A nanobody interface with the flagellar chaperone FliT

The target is FliT, the chaperone for FliD, from an unclassified Shewanella: MTSQQSALAQVNQDVAATLAALANTPSEDVNSDDLVSKLQELSLQRQNILDVLLADETLTDVSFWQEQWQLTQTFSQGAIEARDHRQSLLHAGRQTTRHINMYQSIDDNR

The starting binder is a 122-residue nanobody: QVQLQESGGGSVQPGGSLTLSCAASGYTFNTVQSGWFRQAPGKENEGVAAIRIRSGPATYADSVKGRFTISRDNAKDTVYLRMNSLKPEDTAIYYCASLGRDDDSGKLFAYWGQGTQVTVSS

This is the structural model for those sequences.
Amino acid sequence: MTSQQSALAQVNQDVAATLAALANTPSEDVNSDDLVSKLQELSLQRQNILDVLLADETLTDVSFWQEQWQLTQTFSQGAIEARDHRQSLLHAGRQTTRHINMYQSIDDNR
Amino acid sequence: QVQLQESGGGSVQPGGSLTLSCAASGYTFNTVQSGWFRQAPGKENEGVAAIRIRSGPATYADSVKGRFTISRDNAKDTVYLRMNSLKPEDTAIYYCASLGRDDDSGKLFAYWGQGTQVTVSS
């Protein structure tokens, strides 16, 4: 049916745009956190729509499923890349926090 | 990690038959849909057939309806594509694909095999 497929097409566009924005966002930009939150919300919406369409036994168009399989892989890879970039930034922040926490830990023992 | 391995490709004359198989290995995963795709030289990837694990009819591209049959053996975690009445335009690399749900996160992931060559030559 077209309403769930139309919602899926819109969510696919929004996921793609959000991933592209994340790829172009500088590491210290506060908007990066907002974009990650938006990506997570859109990914959940997409998964919920796909679950409905997977249960719809009347949806037998193989080209439709081919498109969704390709997009699912593309979006998963983009999300992994965005996660790895943020983990690099968080590791640098954790190293700084770890050094501060080491001083705090020493103070706590005193 | 899930790995998909195709087999059964090869060369055949027009009108011949081949059966492709695709076995999944690695982690146990919750496959929800399996399928076959193909890419002929100089052409875009084309969906050939898909089958849901639990229910629903198999789906086919118009170009293969009546000639190809997709099936699945859930006990072997293997999907098949039986190809009859093969034509030169069926020449392509055939890829097995699976859409599955990760047990821990519940998220959907797509997996592809490395592909197997089917050549139909006169």

The site is largely helical. Binder CDR1, CDR3 and framework residues gather around target Leu54, Trp65 and Trp69. CDR2 meets the target loop around Glu57 and Thr60, while CDR3 also reaches target Gln47 and Asp51. Numbering is sequential along each chain, not by an antibody scheme.

All structures and binding changes here are computed predictions, not observations. Each variant changes the binder and is compared with the parent, the best design so far. Residues are the binder's unless assigned to the target.

Ser34Pro + Ala97Ile + Leu108Tyr changes two small residues beside target Trp69 and a leucine against target Gln47 and Leu50. The complex is predicted to be far weaker than the parent's. No reliable pose emerges, so the cause is unresolved.

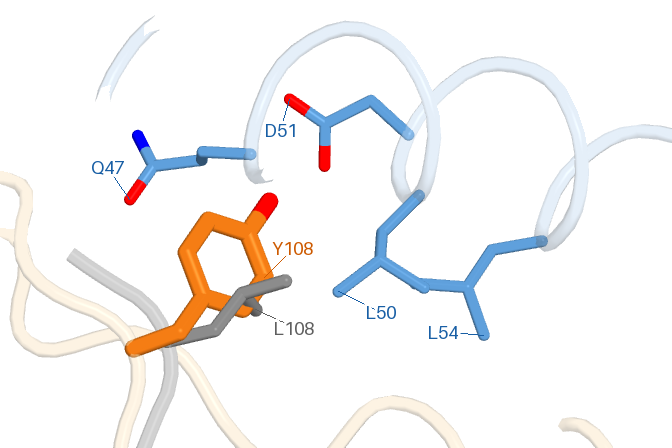
Leu108Tyr is overlaid on the parent's pose near target Gln47, Leu50 and Asp51, with the old side chain gray, the new orange and the target blue. Each close-up shows one of several predicted models, with close polar atoms joined by dashes; some don't hold up in repeat predictions, and the text doesn't count them.

Gln33Ile + Ser55Thr + Leu99Met replaces two residues touching target Leu54 and Trp69, and a serine hydrogen-bonded to target Glu57. Predicted affinity turns out higher, and this becomes the parent. Ile33 lies against target Thr60 and Trp65, Met99 spans target Leu54, Trp65, Gln68 and Trp69, and Thr55 keeps the hydrogen bond. Better nonpolar packing may outweigh the framework's lost hydrogen bonds to target Gln66.

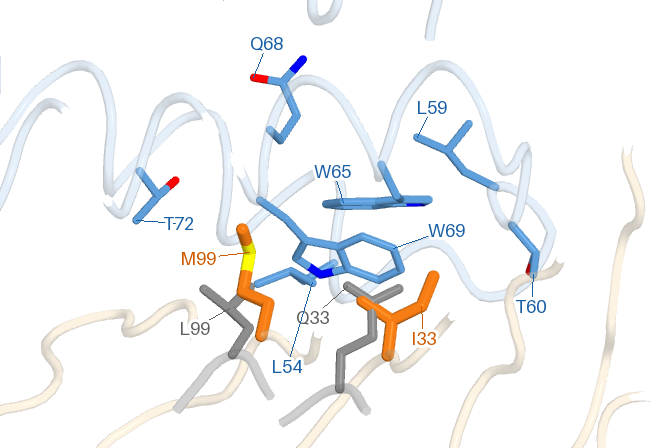
Gln33Ile and Leu99Met are shown with target Leu54, Thr60, Trp65 and Trp69.

Thr55His + Pro57Leu alters the threonine bonded to target Glu57 and a proline grazing target Glu57 and Thr60. The variant is modelled as an improved binder and is carried forward. His55 rests on target Glu57 without the hydrogen bond, and Leu57 settles onto target Thr60, plausibly covering the loop more fully.

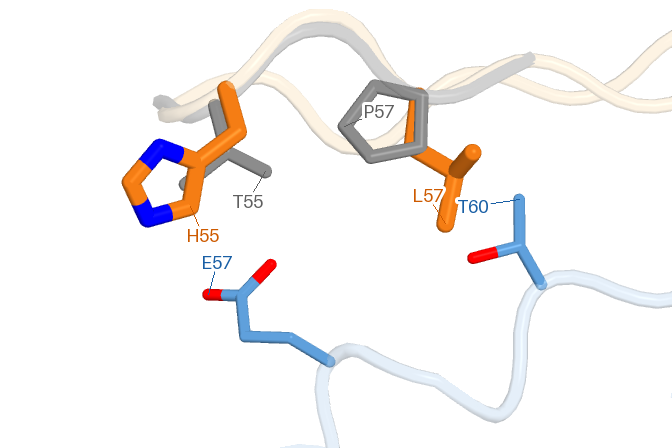
Thr55His and Pro57Leu appear by target Glu57 and Thr60, with the old binder overlaid on the new pose.

Ala58Leu + Met99Asp + Lys107Glu changes the methionine on target Leu54 and Trp65, along with residues brushing target Thr60 and Gln47. The variant is expected to bind far less tightly, and its pose is uncertain. A carboxylate would probably be costly to bury in the methionine's nonpolar site.

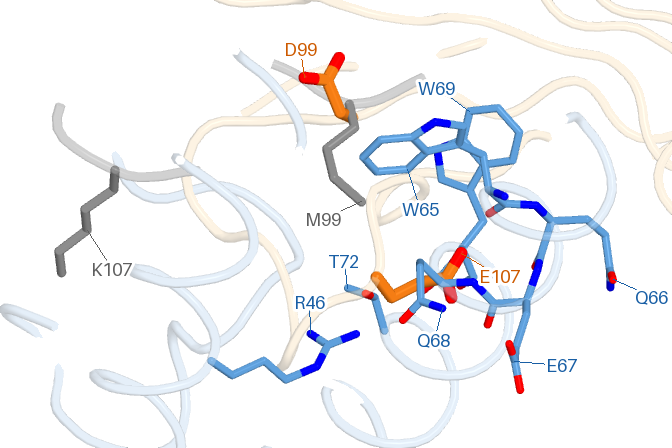
Met99Asp and Lys107Glu are overlaid on the parent's pose near target Arg46, Trp65 and Trp69.

Ala97Phe + Leu108Thr enlarges the alanine on target Trp69 and shortens the leucine lying along target Gln47, Leu50, Asp51 and Leu54. Computed affinity is lower. Phe97 also reaches target Trp65 and Gln66, and Thr108 hydrogen-bonds to target Asp51, but the binder shifts, perhaps to accommodate the ring.

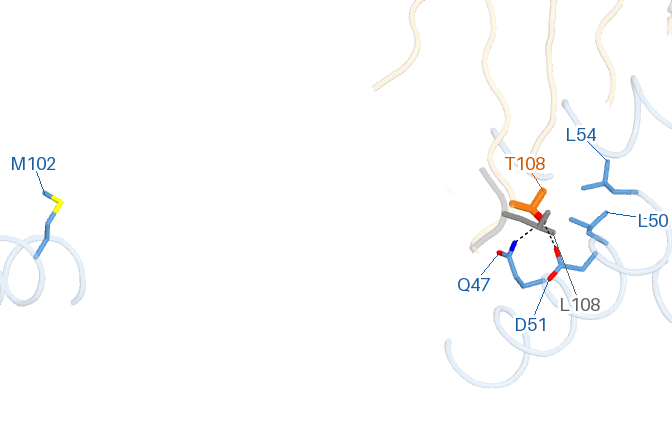
Leu108Thr is shown with target Gln47, Leu50, Asp51 and Leu54.

Ala50His + Ala97Trp + Ser98Phe replaces alanines on target Val62 and Trp69, and a serine whose backbone bonds to that tryptophan. The model gives a compromised binder. His50 and Trp97 both reach target Trp65, but the pose moves and the backbone bond disappears, suggesting crowding.

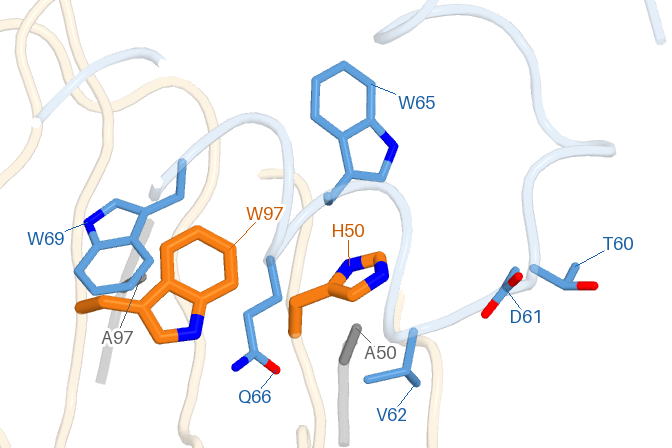
Ala50His and Ala97Trp are shown with target Val62, Trp65 and Trp69.

Ile51Val + Leu108Ile + Phe109Met changes a residue grazing target Thr60, the leucine on the target's Asp51 helix, and a phenylalanine without a steady partner. The complex is predicted to be about as tight as the parent's, and the parent stays. Ile108 reproduces the leucine's contacts, while the other two remain peripheral.

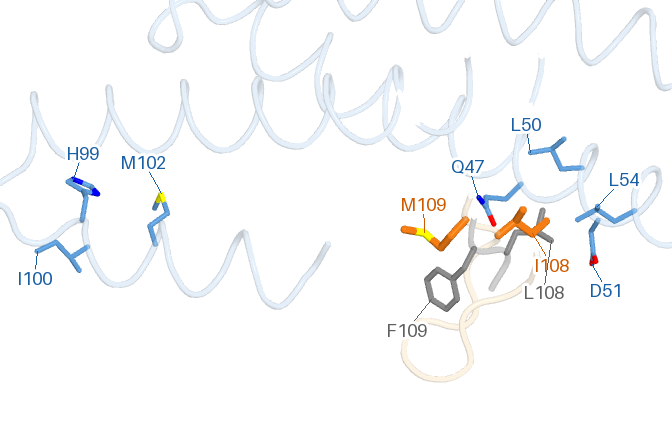
Leu108Ile and Phe109Met are shown with target Gln47, Asp51, Leu54 and His99.

Val32Leu + His55Thr + Leu108Ser alters residues resting on target Leu54, Glu57 and the Asp51 helix, respectively. Predicted affinity is higher, making this the parent. Leu32 stays on target Leu54, and Thr55 only skims target Glu57. Ser108 keeps the backbone bond to target Gln47, hydrogen-bonds to target Asp51 and touches target Ile100, while Lys107 bonds to target Gln104. A small hydroxyl may suit the nearby carboxylate, although its contribution is not isolated.

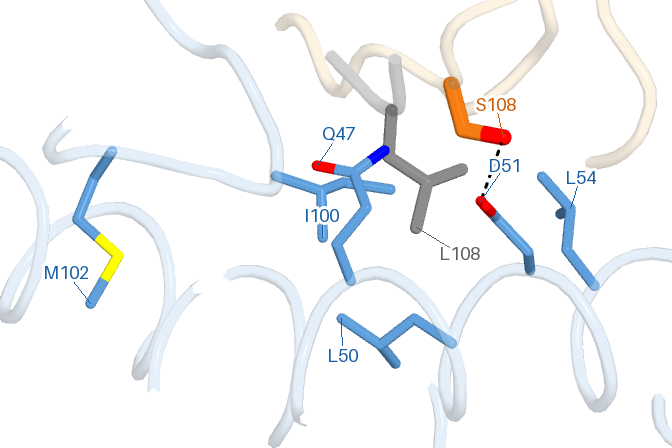
Leu108Ser is shown with target Gln47, Asp51 and Ile100.

Asn30Gly + Leu57Thr + Lys107Val changes an unengaged asparagine, the leucine on target Thr60 and the lysine bonded to target Gln104. The variant is modelled as a poorer binder. In a shifted pose, Thr57 bonds to target Glu57 and Val107 meets target Ser43 and Leu44. These gains may not repay the loss of packing on target Thr60 and of the salt bridge from Arg52 to target Glu57.

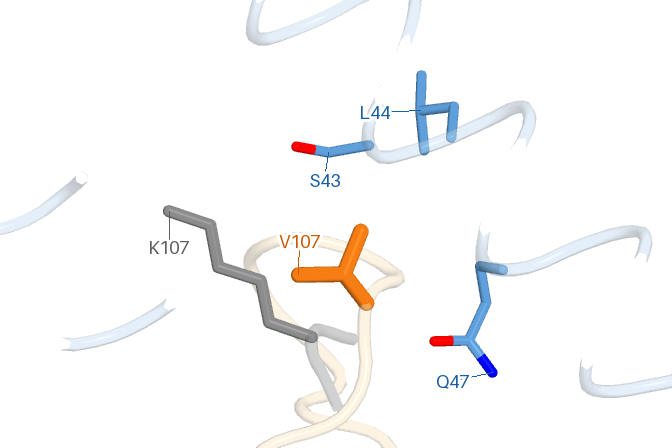
Lys107Val appears by target Ser43, Leu44 and Gln47, with the old binder overlaid on the new pose.

Ile51Phe + Arg54Tyr + Arg101His replaces an isoleucine near target Thr60 and arginines salt-bridged to target Glu57 and Asp51. The computed complex is far weaker. The binder shifts, Phe51 and Tyr54 find no steady partner, and His101 bonds to target Gln47. Losing both charge pairs is the likely cost.

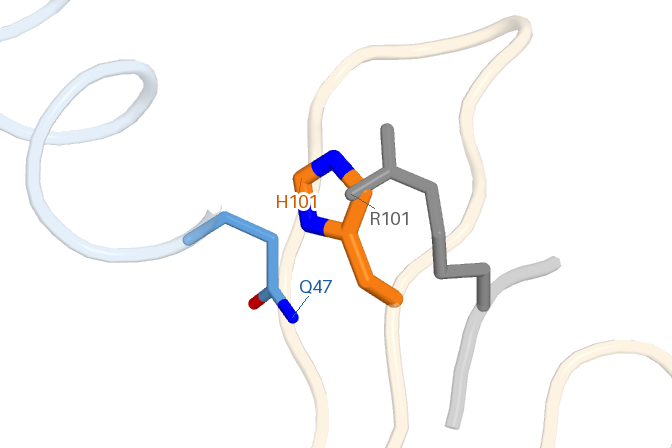
Arg101His appears by target Gln47, with the old binder overlaid on the new pose.

Arg54Tyr + Gly100Met + Ala110Tyr changes an arginine paired with target Glu57, a glycine grazing target Leu54, and an alanine bonded backbone to backbone with target Arg98. Predicted affinity is much lower. Tyr110 lies on target Trp69 and Thr72 instead, and Met100 is unengaged. The salt bridges from positions 54 and 101 again vanish, which may explain the drop.

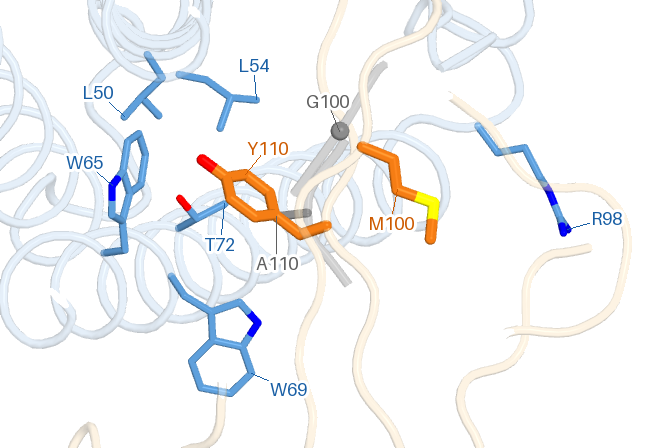
Gly100Met and Ala110Tyr are shown with target Leu54, Trp69, Thr72 and Arg98.

Leu32Tyr + Leu57Ala + Phe109Trp alters side chains on target Leu54, Thr60 and His99, respectively. The variant behaves as a weaker binder in the model. Tyr32 extends to target Ala55, but Ala57 scarcely reaches target Thr60 and Trp109 has no steady contact, so lost packing is a plausible cause.

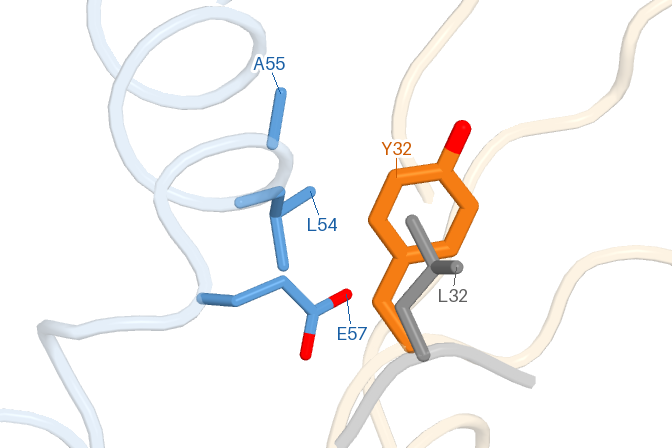
Leu32Tyr is shown with target Leu54, Ala55 and Glu57.

Leu32Ser + Arg52His + Phe109Tyr changes the residues on target Leu54 and His99, and an arginine that pairs with target Glu57 and bonds to the backbone of target Leu53, Leu54, Asp56 and Leu59. The variant is expected to bind far less tightly. His52 still touches the loop but makes none of those bonds, probably lacking arginine's reach and multiple donors. Tyr109 disengages, and the Arg101 salt bridge also breaks.

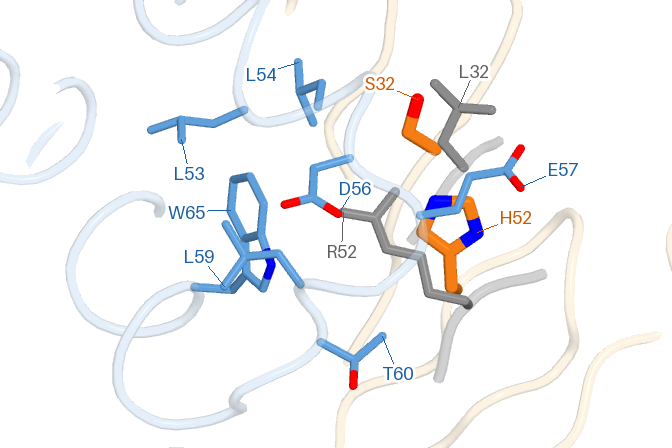
Arg52His and Leu32Ser are shown with target Leu53, Leu54, Asp56, Glu57 and Leu59.

Thr31Ile + Ala58Leu replaces an unengaged threonine and an alanine brushing target Thr60. Computed affinity turns out lower. Neither new side chain adds a contact, and although Lys107 releases target Gln104, the contacts offer no clear explanation.

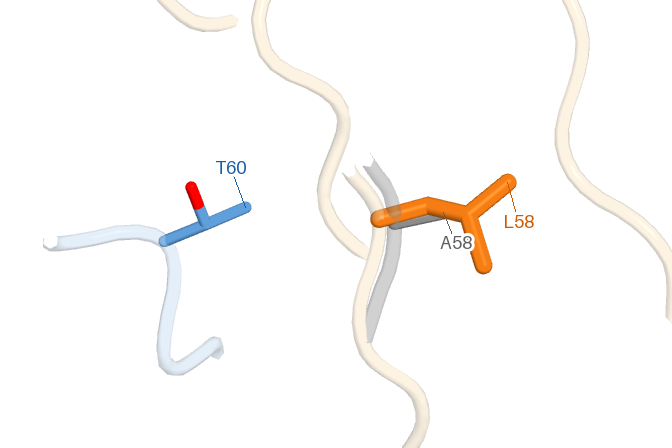
Ala58Leu is shown with target Thr60.

Phe29Asp + Ser105Thr changes two residues with no lasting target contact. The variant is modelled as roughly equivalent to the parent and is not kept. Both new residues remain unengaged, which probably accounts for the tolerance.

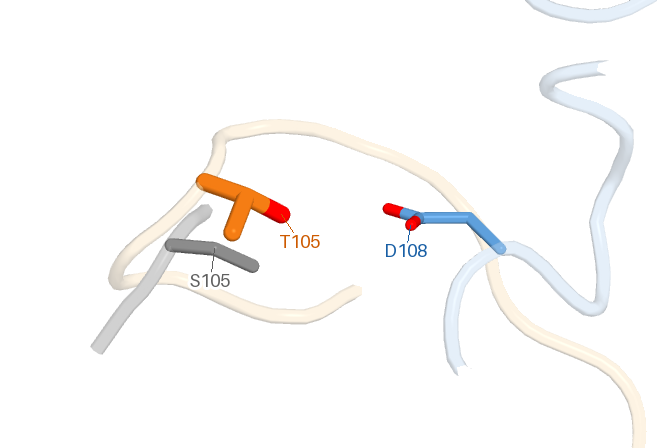
Ser105Thr is shown with target Asp108.

Thr55Val + Ser98Gly + Ser108Thr alters residues skimming target Glu57 and Trp69, and the serine bonded to target Gln47 and Asp51. The predicted complex is about as tight, and the parent stays. In a shifted pose, Val55 rests on target Glu57, the Gly98 backbone bonds to target Trp69, and Thr108 retains the bond to target Asp51. The gains may offset loss of the Arg52 salt bridge and the Lys107 hydrogen bond.

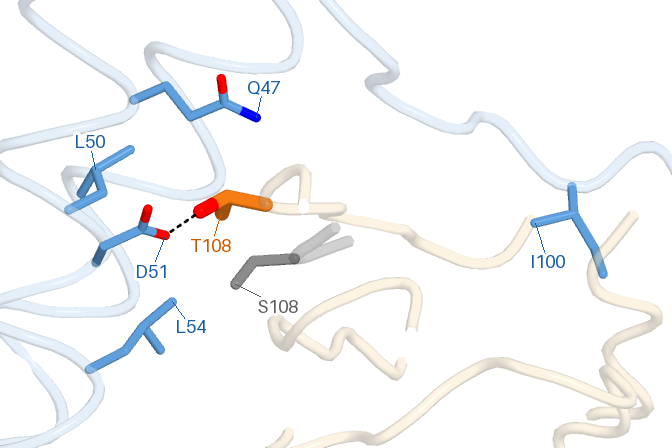
Ser108Thr is shown with target Gln47, Leu50 and Asp51.

Ile33Asp + Ile51Gln + Thr59Val changes the isoleucine on target Thr60 and Trp65, another grazing target Thr60, and a threonine bonded to the backbone of target Thr60 and Val62. Predicted affinity is far lower, with no dependable pose. Burying a charge and removing a bonding hydroxyl could both contribute.

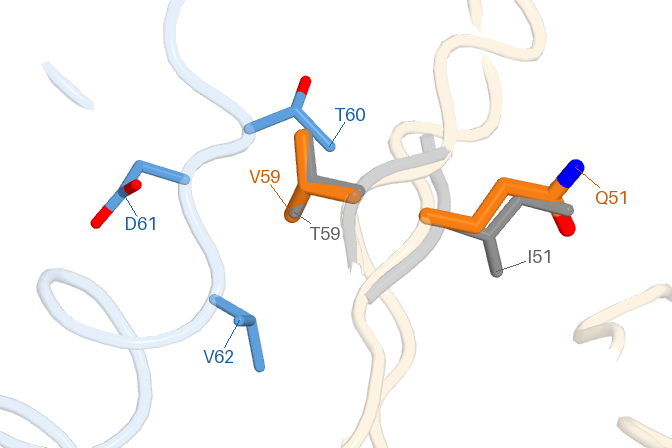
Thr59Val and Ile51Gln are overlaid on the parent's pose near target Thr60, Asp61 and Val62.

The best design carries Val32Leu + Gln33Ile + Ser55Thr + Pro57Leu + Leu99Met + Leu108Ser. It is predicted to bind far better than the start, with a confidently modelled interface. Its sequence is: QVQLQESGGGSVQPGGSLTLSCAASGYTFNTLISGWFRQAPGKENEGVAAIRIRTGLATYADSVKGRFTISRDNAKDTVYLRMNSLKPEDTAIYYCASMGRDDDSGKSFAYWGQGTQVTVSS

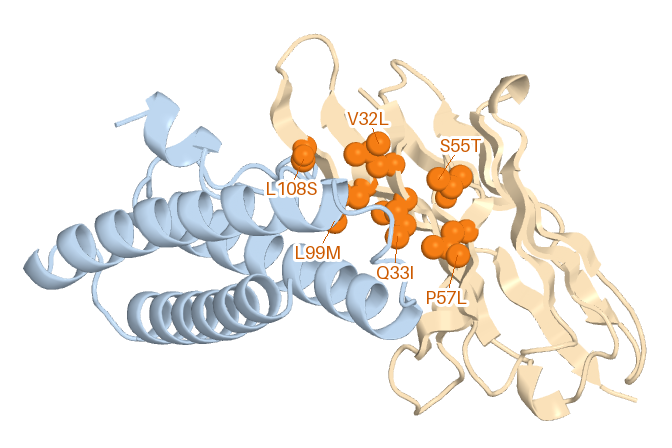
The final complex shows the target in pale blue, the binder in pale orange and the changed side chains as orange spheres.

The predictions favor nonpolar side chains at binder positions 32, 33, 57 and 99, covering target Leu54, Thr60 and Trp65. Around these they favor polar anchors: Arg52 and Thr59 bonding to the target backbone, Arg54 and Arg101 pairing with target Glu57 and Asp51, and a small hydroxyl at 108 beside that same aspartate. Position 97 appears best left small against target Trp69.

They disfavor acidic residues at 33 or 99, added bulk at 97, and replacement of the anchoring arginines, while unengaged positions 29 and 105 appear tolerant. Because every variant combines changes, each preference remains an inference.